# Side-chain replacements in a minibinder against a MarR family regulator

The target was a MarR family transcriptional regulator from Alphaproteobacteria.

Target sequence: MEEIAAFGVLGNRLGLQLHYADVRVMAGLSARLAPLGVTPARATAIVYIGLHPGCDQTTLGRALGVNRASTVKAVDEMEALGAIERRPGRDRRTNALHLTAAGEALRARIEQETAVHDQEAFAALTAAERDQLSLLLAKLR

Starting binder sequence: GKYRVDYIVHAYPAANGYVLAFIDALVKDKNGELVDLFPSSMEIKEKQLKKMVDALKNGEEVKLDDYDAMGLDEDETDDRKFEKIREYLQ

Computed backbone of the complex, before any changes:
């Protein structure tokens, strides 16, 4: 890729190679999710809430790696979209987040589209290469 | 100053007027050698991206809360990265 060549010797560093591979994968994911009316981060939030019904905004923000203000904005947008609803939480100062029926339907479509995107984005790798990549990435976490 | 910051910006379409934006800040010394790199990724309203990048280039304080932006980087907030970049330019 022309961007990596622009960095000379640094273009061989795995961190920069990983960065630009991520950019390419995420761009494709964003395009695939756009017709569903969600960005990649909003899609991840919907999936997370579906897996963790009743989570509060603080827990969601931490799971997404996103600051508080961005988390509040994302929750407000997903509620306006009709995908989530707030219910009274354990602490009266917090709300428990739940998917609506429309949110569950949206989650199912997100999961379907991300599965297709994953196959497309990594099509240059064999199944064995994908398995090995997954193991290697797990070591970096 | 002793340093110059160059920005490489890629923006890709996303839903609801957002773009998926990647902003790489390259800190170079006076010889043009790269001394630091600050990658940032975010979902930001397309209309606000140019404003944010222009503010960064001008050495202004940039806080994500002032934009329709959601930072996507786990390990270090964009606000902290932007502060570090400004320290190079002082």
């Amino acid at each position: 890729m022309e961007e990596i060549a622009a960095f000379g010797v640094l273009g061989n560093r795995l961190g920069l190679q990983l960065h630009y591979a991520d950019v390419r994968v995420m761009a494709g994911l964003s395009a695939r999710l756009a017709p569903l009316g969600v960005t990649p981060a909003r899609a991840t939030a919907i999936v997370y809430i579906g897996l963790h019904p009743g989570c509060d905004q603080t827990t969601l923000g931490r799971a997404l790696g996103v600051n508080r203000a961005s988390t509040v904005k994302a929750v407000d947008e997903m509620e306006a979209l009709g995908a989530i609803e707030r219910r009274p939480g354990r602490d009266r100062r917090t709300n428990a987040l739940h998917l609506t029926a429309a949110g569950e339907a949206l989650r199912a479509r997100i999961e379907q589209e991300t599965a297709v995107h994953d196959q497309e984005a990594f099509a240059a790798l064999t199944a064995a290469e994908r398995d090995q990549l997954s193991l290697l990435l797990a070591k970096l976490r | 100053g002793k340093y110059r910051v160059d920005y490489i910006v890629h923006a890709y379409p996303a839903a609801n007027g957002y773009v998926l934006a990647f902003i790489d800040a390259l800190v170079k010394d006076k010889n043009g050698e790269l001394v630091d790199l600050f990658p940032s990724s975010m979902e930001i309203k397309e209309k606000q991206l140019k404003k944010m990048v222009d503010a960064l280039k001008n050495g202004e304080e940039v806080k994500l809360d002032d934009y329709d932006a959601m930072g996507l980087d786990e390990d270090e907030t964009d606000d902290r990265k932007f502060e570090k970049i400004r320290e190079y330019l002082q």

All structures and binding outcomes described here came from computed models of the interface, and none was measured.

## Phenylalanine in place of Pro39

Predicted affinity rose with phenylalanine in place of Pro39, on the binder's third strand. Proline had only grazed the target's His19, whereas the phenyl ring lay against both His19 and Leu16. A salt bridge from binder Asp68 to target Lys73 disappeared, but covering more of the helix apparently outweighed that loss. This mutant became the template, the design on which further replacements were made.

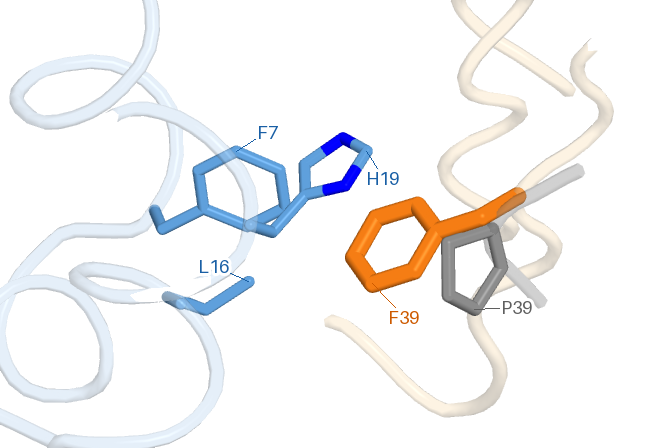
Phenylalanine (orange) in place of Pro39 (gray), with target residues Phe7, Leu16 and His19 in blue. Each close-up shows one of several predicted models, with close polar atoms joined by dashes; the discussion ignores those that don't recur across predictions.

## Asparagine in place of Tyr18, tryptophan in place of Ala69

A mutant with asparagine in place of Tyr18 and tryptophan in place of Ala69 was predicted to bind worse than the template. On the second strand, tyrosine had rested on target Thr39 and hydrogen-bonded to Glu77, while the shorter asparagine scarcely reached Thr39. On the fourth, the backbone hydrogen bond from position 69 moved from target Lys73 to Ser70. Either replacement could have been responsible, and neither was kept.

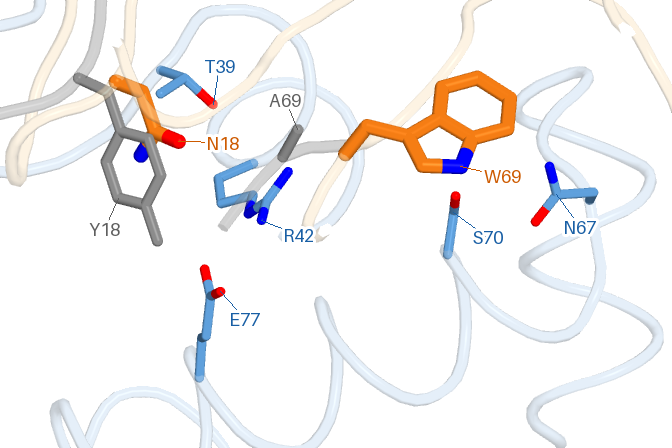
Asparagine in place of Tyr18 and tryptophan in place of Ala69, with target Thr39, Arg42, Ser70 and Glu77.

## Proline in place of Asp24

Proline in place of Asp24, on the second strand, lowered predicted affinity. Aspartate had hydrogen-bonded to the target's His19 and Tyr20. Proline, whose side chain cannot form such bonds, leaned on target Phe7 instead, and binder His10 lost its hydrogen bond to target Glu3. Proline also lacks the backbone NH used in strand pairing, which may have added to the cost. Asp24 stayed.

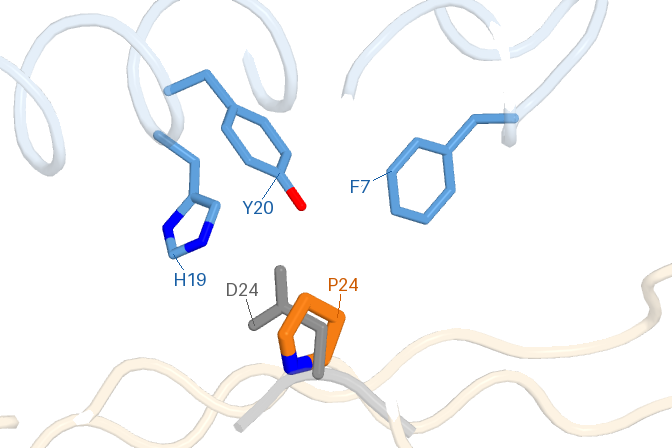
Proline in place of Asp24, with target Phe7, His19 and Tyr20.

## Isoleucine in place of Leu34, lysine in place of Ser41

With isoleucine in place of Leu34 and lysine in place of Ser41, the design was predicted to bind better. The loop isoleucine kept leucine's contact with target Leu10 and also reached Phe7. On the third strand, where serine had lacked a steady partner, lysine formed a salt bridge with target Asp22. Elsewhere, binder Phe22 met target Met26, and binder His10 lost its hydrogen bond to target Glu3. This mutant alone could not separate the two replacements, and both entered the template.

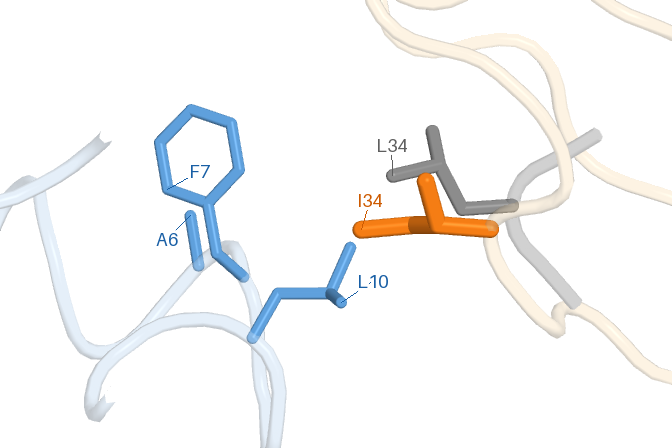
Isoleucine in place of Leu34, with target Ala6, Phe7 and Leu10.

## Glycine in place of Glu74

Glycine in place of Glu74, in a binder loop, raised predicted affinity. Glutamate had made no lasting contact, and glycine merely brushed target Gly65. However, the neighboring binder residue Asp75 gained hydrogen bonds to target Asn67 and Ser70, and binder Tyr18 settled against target Glu77. Glycine allows backbone angles that other residues disfavor, so it may have helped Asp75 approach its partners. The replacement was carried forward.

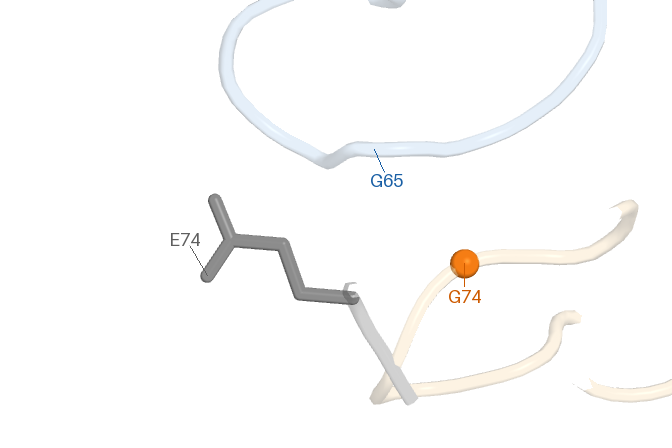
Glycine in place of Glu74, with target Gly65.

## Serine in place of Ala69

Predicted affinity held about level with serine in place of Ala69. Both residues hydrogen-bonded to target Ser70 through the backbone, an interaction that had no evident use for an added hydroxyl. Binder Leu72 gained contact with target Ala41, while binder Tyr18 stopped resting against target Arg42. The template retained alanine.

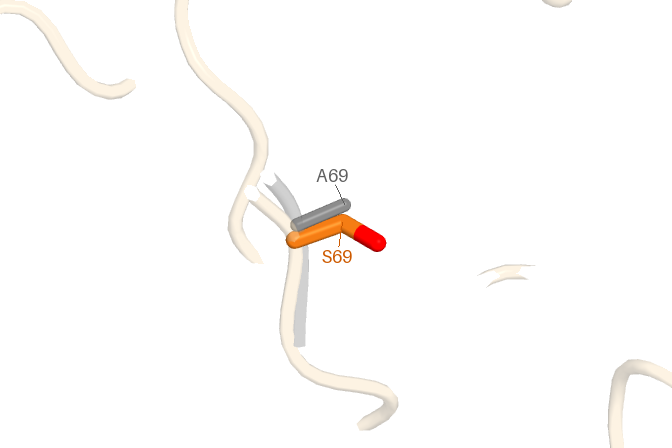
Serine in place of Ala69, with no target residue near enough to be drawn.

## Leucine in place of Lys41

The mutant carrying leucine in place of Lys41 was predicted to bind worse. The salt bridge to target Asp22 gave way to glancing contacts with Asp22 and Met26, and binder Asp75 lost its hydrogen bond to target Ser70. Neither leucine nor the earlier serine offered a charge to complement Asp22, which suggested that lysine had contributed to the gain when it arrived with Ile34. Lys41 was kept.

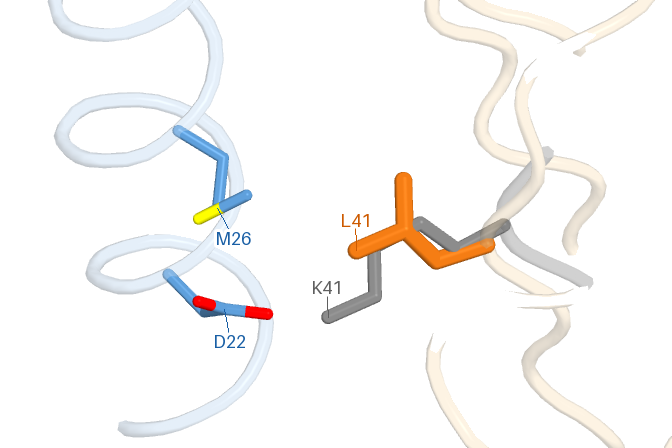
Leucine in place of Lys41, with target Asp22 and Met26.

## Phenylalanine in place of Ser40

Phenylalanine in place of Ser40 made little difference to predicted binding. Neither residue engaged the target steadily, although binder positions 39 and 41 both did. Side chains alternate between the two faces of a strand, so this one probably pointed away, leaving the ring nothing on the target to cover. The template was unchanged.

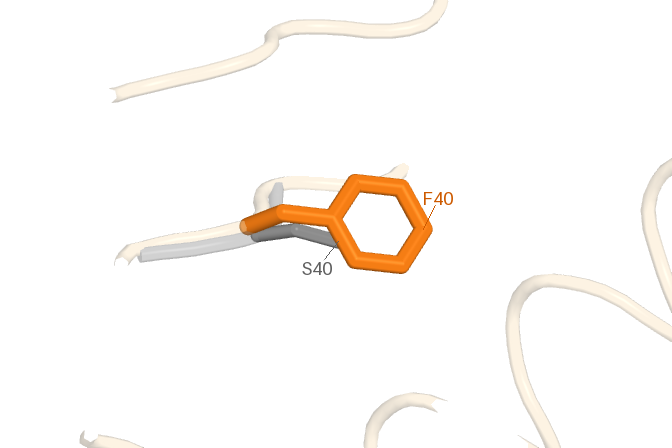
Phenylalanine in place of Ser40, with no target residue within drawing range.

## Tryptophan in place of Phe22

With tryptophan in place of Phe22, on the second strand, predicted affinity stayed about the same. Phenylalanine had covered target Val23 and Met26. The larger indole kept both, extended to His19 and Asp22, and hydrogen-bonded to Asp22. Binder His10 and Ala14 also gained contacts, with target Val23 and Thr39 respectively. The contacts did not explain why this fuller interface brought no benefit, and Phe22 remained.

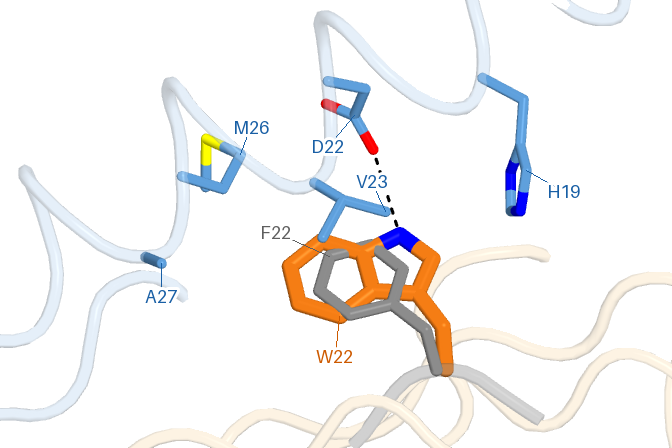
Tryptophan in place of Phe22, with target His19, Asp22, Val23 and Met26.

## Glutamine in place of Phe39

Glutamine in place of Phe39 caused predicted affinity to fall. It still met target His19, even adding a hydrogen bond, but no longer covered Leu16. Among other shifts, binder Leu20 lost contact with target Ser30, and binder Asp24 rested on target Phe7 instead of His19. Both proline and glutamine missed Leu16 and trailed phenylalanine, suggesting that this patch favored a broad nonpolar surface. The template kept Phe39.

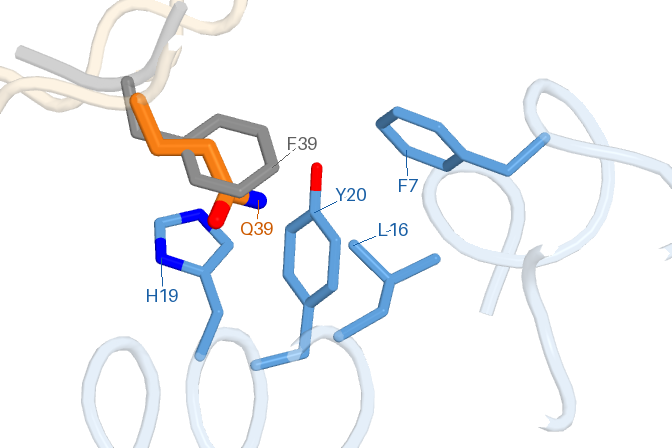
Glutamine in place of Phe39, with target Phe7, Leu16, His19 and Tyr20.

## Arginine in place of Glu43

Arginine in place of Glu43, on the third strand, gave a mutant predicted to bind far worse. Glutamate had nestled against target Thr39 and Ala41, hydrogen-bonded to Thr39 and the Ala41 backbone, and formed a salt bridge with Arg42. The mutant could not be placed reliably on the target, so its contacts were unknown. A long, positive side chain was probably ill suited to a site offering hydrogen-bond donors and its own positive charge. It was not adopted.

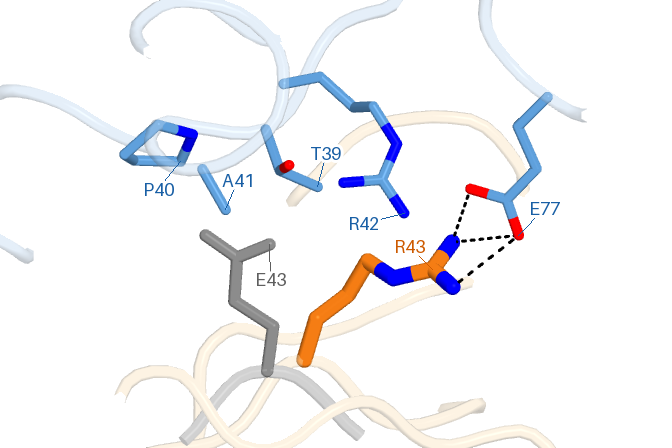
Arginine in place of Glu43, with target Thr39, Pro40, Ala41 and Arg42.

## Valine in place of Pro13, histidine in place of Leu20

Combining valine in place of Pro13 with histidine in place of Leu20 reduced predicted affinity. Valine preserved the first strand's backbone hydrogen bond to target Ser30. On the second strand, histidine kept leucine's contact with target Met26 but lost Ser30, and new contacts from binder His10, Ala14 and Phe22 did not compensate. A polar ring may have fitted less well than leucine, although removing proline could also have mattered. Both replacements were dropped.

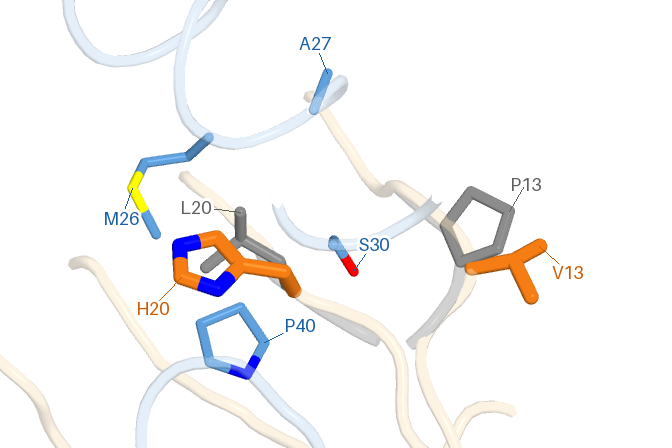
Valine in place of Pro13 and histidine in place of Leu20, with target Met26, Ala27, Ser30 and Pro40.

## Phenylalanine in place of Leu26, arginine in place of Leu72

The mutant with phenylalanine in place of Leu26 and arginine in place of Leu72 was predicted to bind worse. On the second strand, phenylalanine met target Phe7 as leucine had. The loop arginine traded faint contacts with target Met26 and Ala41 for a salt bridge to Asp22. Meanwhile, binder Tyr18, Leu20 and Leu37 lost their snug fit against target Arg42, Ser30 and Phe7, respectively. Added bulk at either site may have unsettled the interface, and neither replacement was retained.

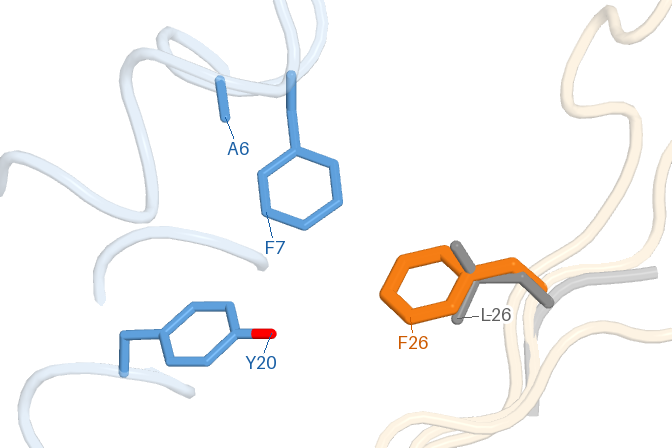
Phenylalanine in place of Leu26, with target Ala6, Phe7 and Tyr20.

## Asparagine in place of Glu43

With asparagine in place of Glu43, predicted affinity fell steeply. The neutral amide still hydrogen-bonded to target Thr39 and the Ala41 backbone, but the salt bridge to Arg42 was gone, and binder Tyr18 no longer lay against that arginine. Binder Met70 and Leu72 gained contact with target Ala41. Together with the arginine mutant, this pointed to a need for negative charge at position 43, and perhaps for glutamate's reach. Glu43 stayed.

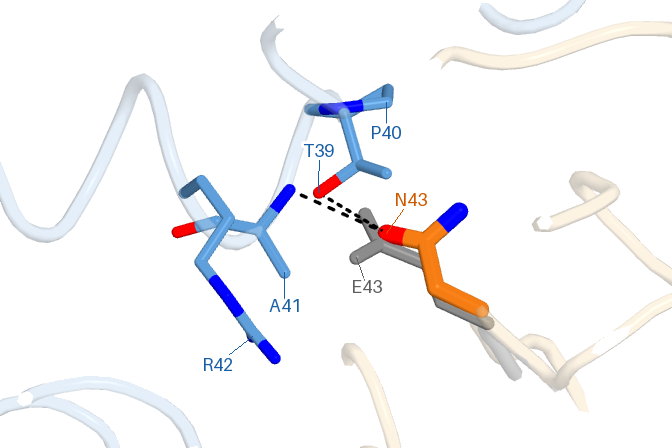
Asparagine in place of Glu43, with target Thr39, Pro40, Ala41 and Arg42.

## Glutamine in place of His10, leucine in place of Ile34

Glutamine in place of His10 and leucine in place of Ile34 together left predicted affinity essentially unchanged. The first-strand histidine had rested on target Glu3, whereas glutamine only skimmed Glu3, Tyr20 and Val23. The restored leucine touched target Leu10 but not Phe7, and binder Phe22 lost target Met26. Unless the replacements offset each other, these contacts mattered little, consistent with Lys41 having supplied much of the earlier paired gain. The template stood.

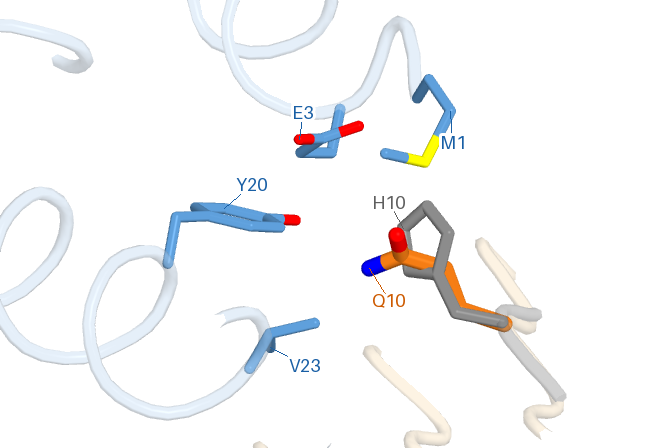
Glutamine in place of His10, with target Met1, Glu3, Tyr20 and Val23.

## Leucine in place of Ile8

Leucine in place of Ile8, on the first strand, yielded a mutant predicted to bind about as well as the template. Both side chains sat against target Phe7. They share the same size and nonpolar character, and the aromatic ring seemed indifferent to their branching. Ile8 was retained.

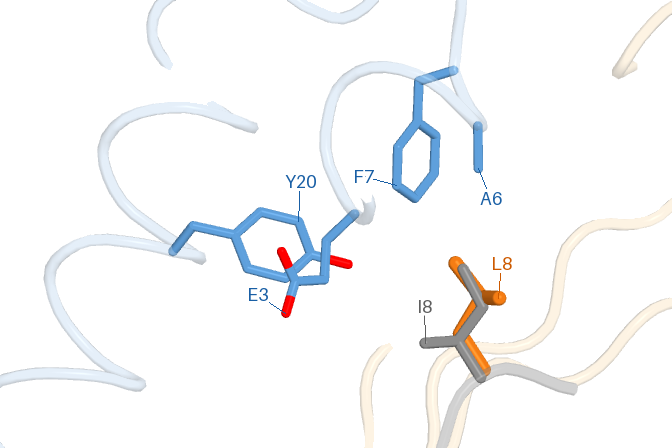
Leucine in place of Ile8, with target Glu3, Ala6, Phe7 and Tyr20.

## Lysine in place of Tyr18, tryptophan in place of Leu37

With lysine in place of Tyr18 and tryptophan in place of Leu37, predicted affinity fell. Tyrosine had fitted against target Thr39, Arg42 and Glu77, hydrogen-bonding to the arginine and glutamate, whereas lysine brought a like charge close to Arg42. On the third strand, tryptophan met target Leu10 instead of Phe7. Binder Glu43 lost its salt bridge, and binder Ile8 and Met70 parted from target Phe7 and Ser70, respectively. Repulsion near Arg42 was a plausible cause, though tryptophan's share was unresolved. Neither replacement was kept.

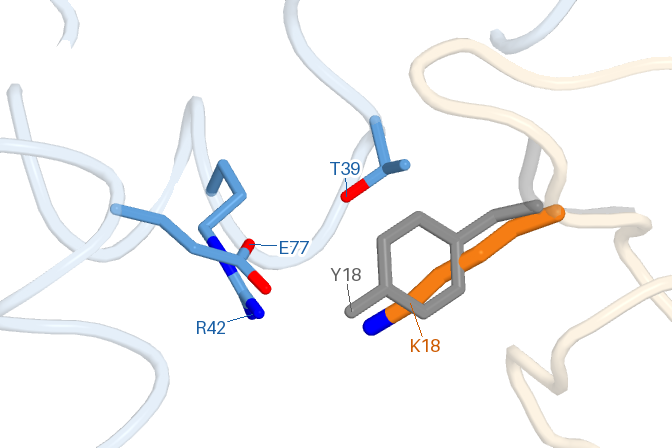
Lysine in place of Tyr18, with target Thr39, Arg42 and Glu77.

## The resulting design and the target's preferences

The best design of the series carried phenylalanine in place of Pro39, isoleucine in place of Leu34, lysine in place of Ser41 and glycine in place of Glu74. It was predicted to bind far better than the starting binder, and its interface was modelled with confidence.

Final binder sequence: GKYRVDYIVHAYPAANGYVLAFIDALVKDKNGEIVDLFFSKMEIKEKQLKKMVDALKNGEEVKLDDYDAMGLDGDETDDRKFEKIREYLQ

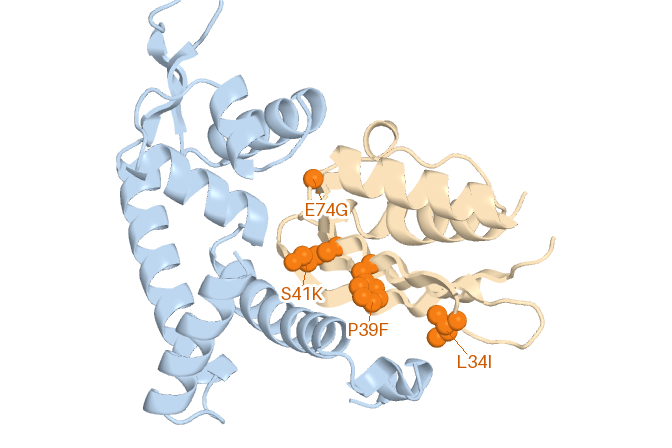
The whole final complex, with the target in pale blue, the binder in pale orange and side chains that differ from the start as orange spheres.

The predictions favored complementary charges, most clearly binder Glu43 facing target Arg42, and also binder Lys41 facing target Asp22. They supported keeping Asp24 for its hydrogen bonds to target His19 and Tyr20. Binder Tyr18, spanning target Arg42 and Glu77, and binder Leu20, against target Met26 and Ser30, also appeared worth preserving, although each was replaced only in double mutants.

Nonpolar contacts complemented these polar ones. The models preferred phenylalanine at binder position 39, over target Leu16 and His19, while aliphatic side chains at binder positions 8, 26, 34 and 37 surrounded target Phe7. Glycine was favored at binder position 74, probably because it let Asp75 engage the target's Gly65 to Asn67 loop and nearby Ser70.

The predictions argued against removing or reversing the charge at binder position 43, proline at 24, glutamine at 39, leucine at 41 and, less certainly, a positive charge at 18. Larger side chains at 22 and 40 brought no predicted gain, even where they added contacts.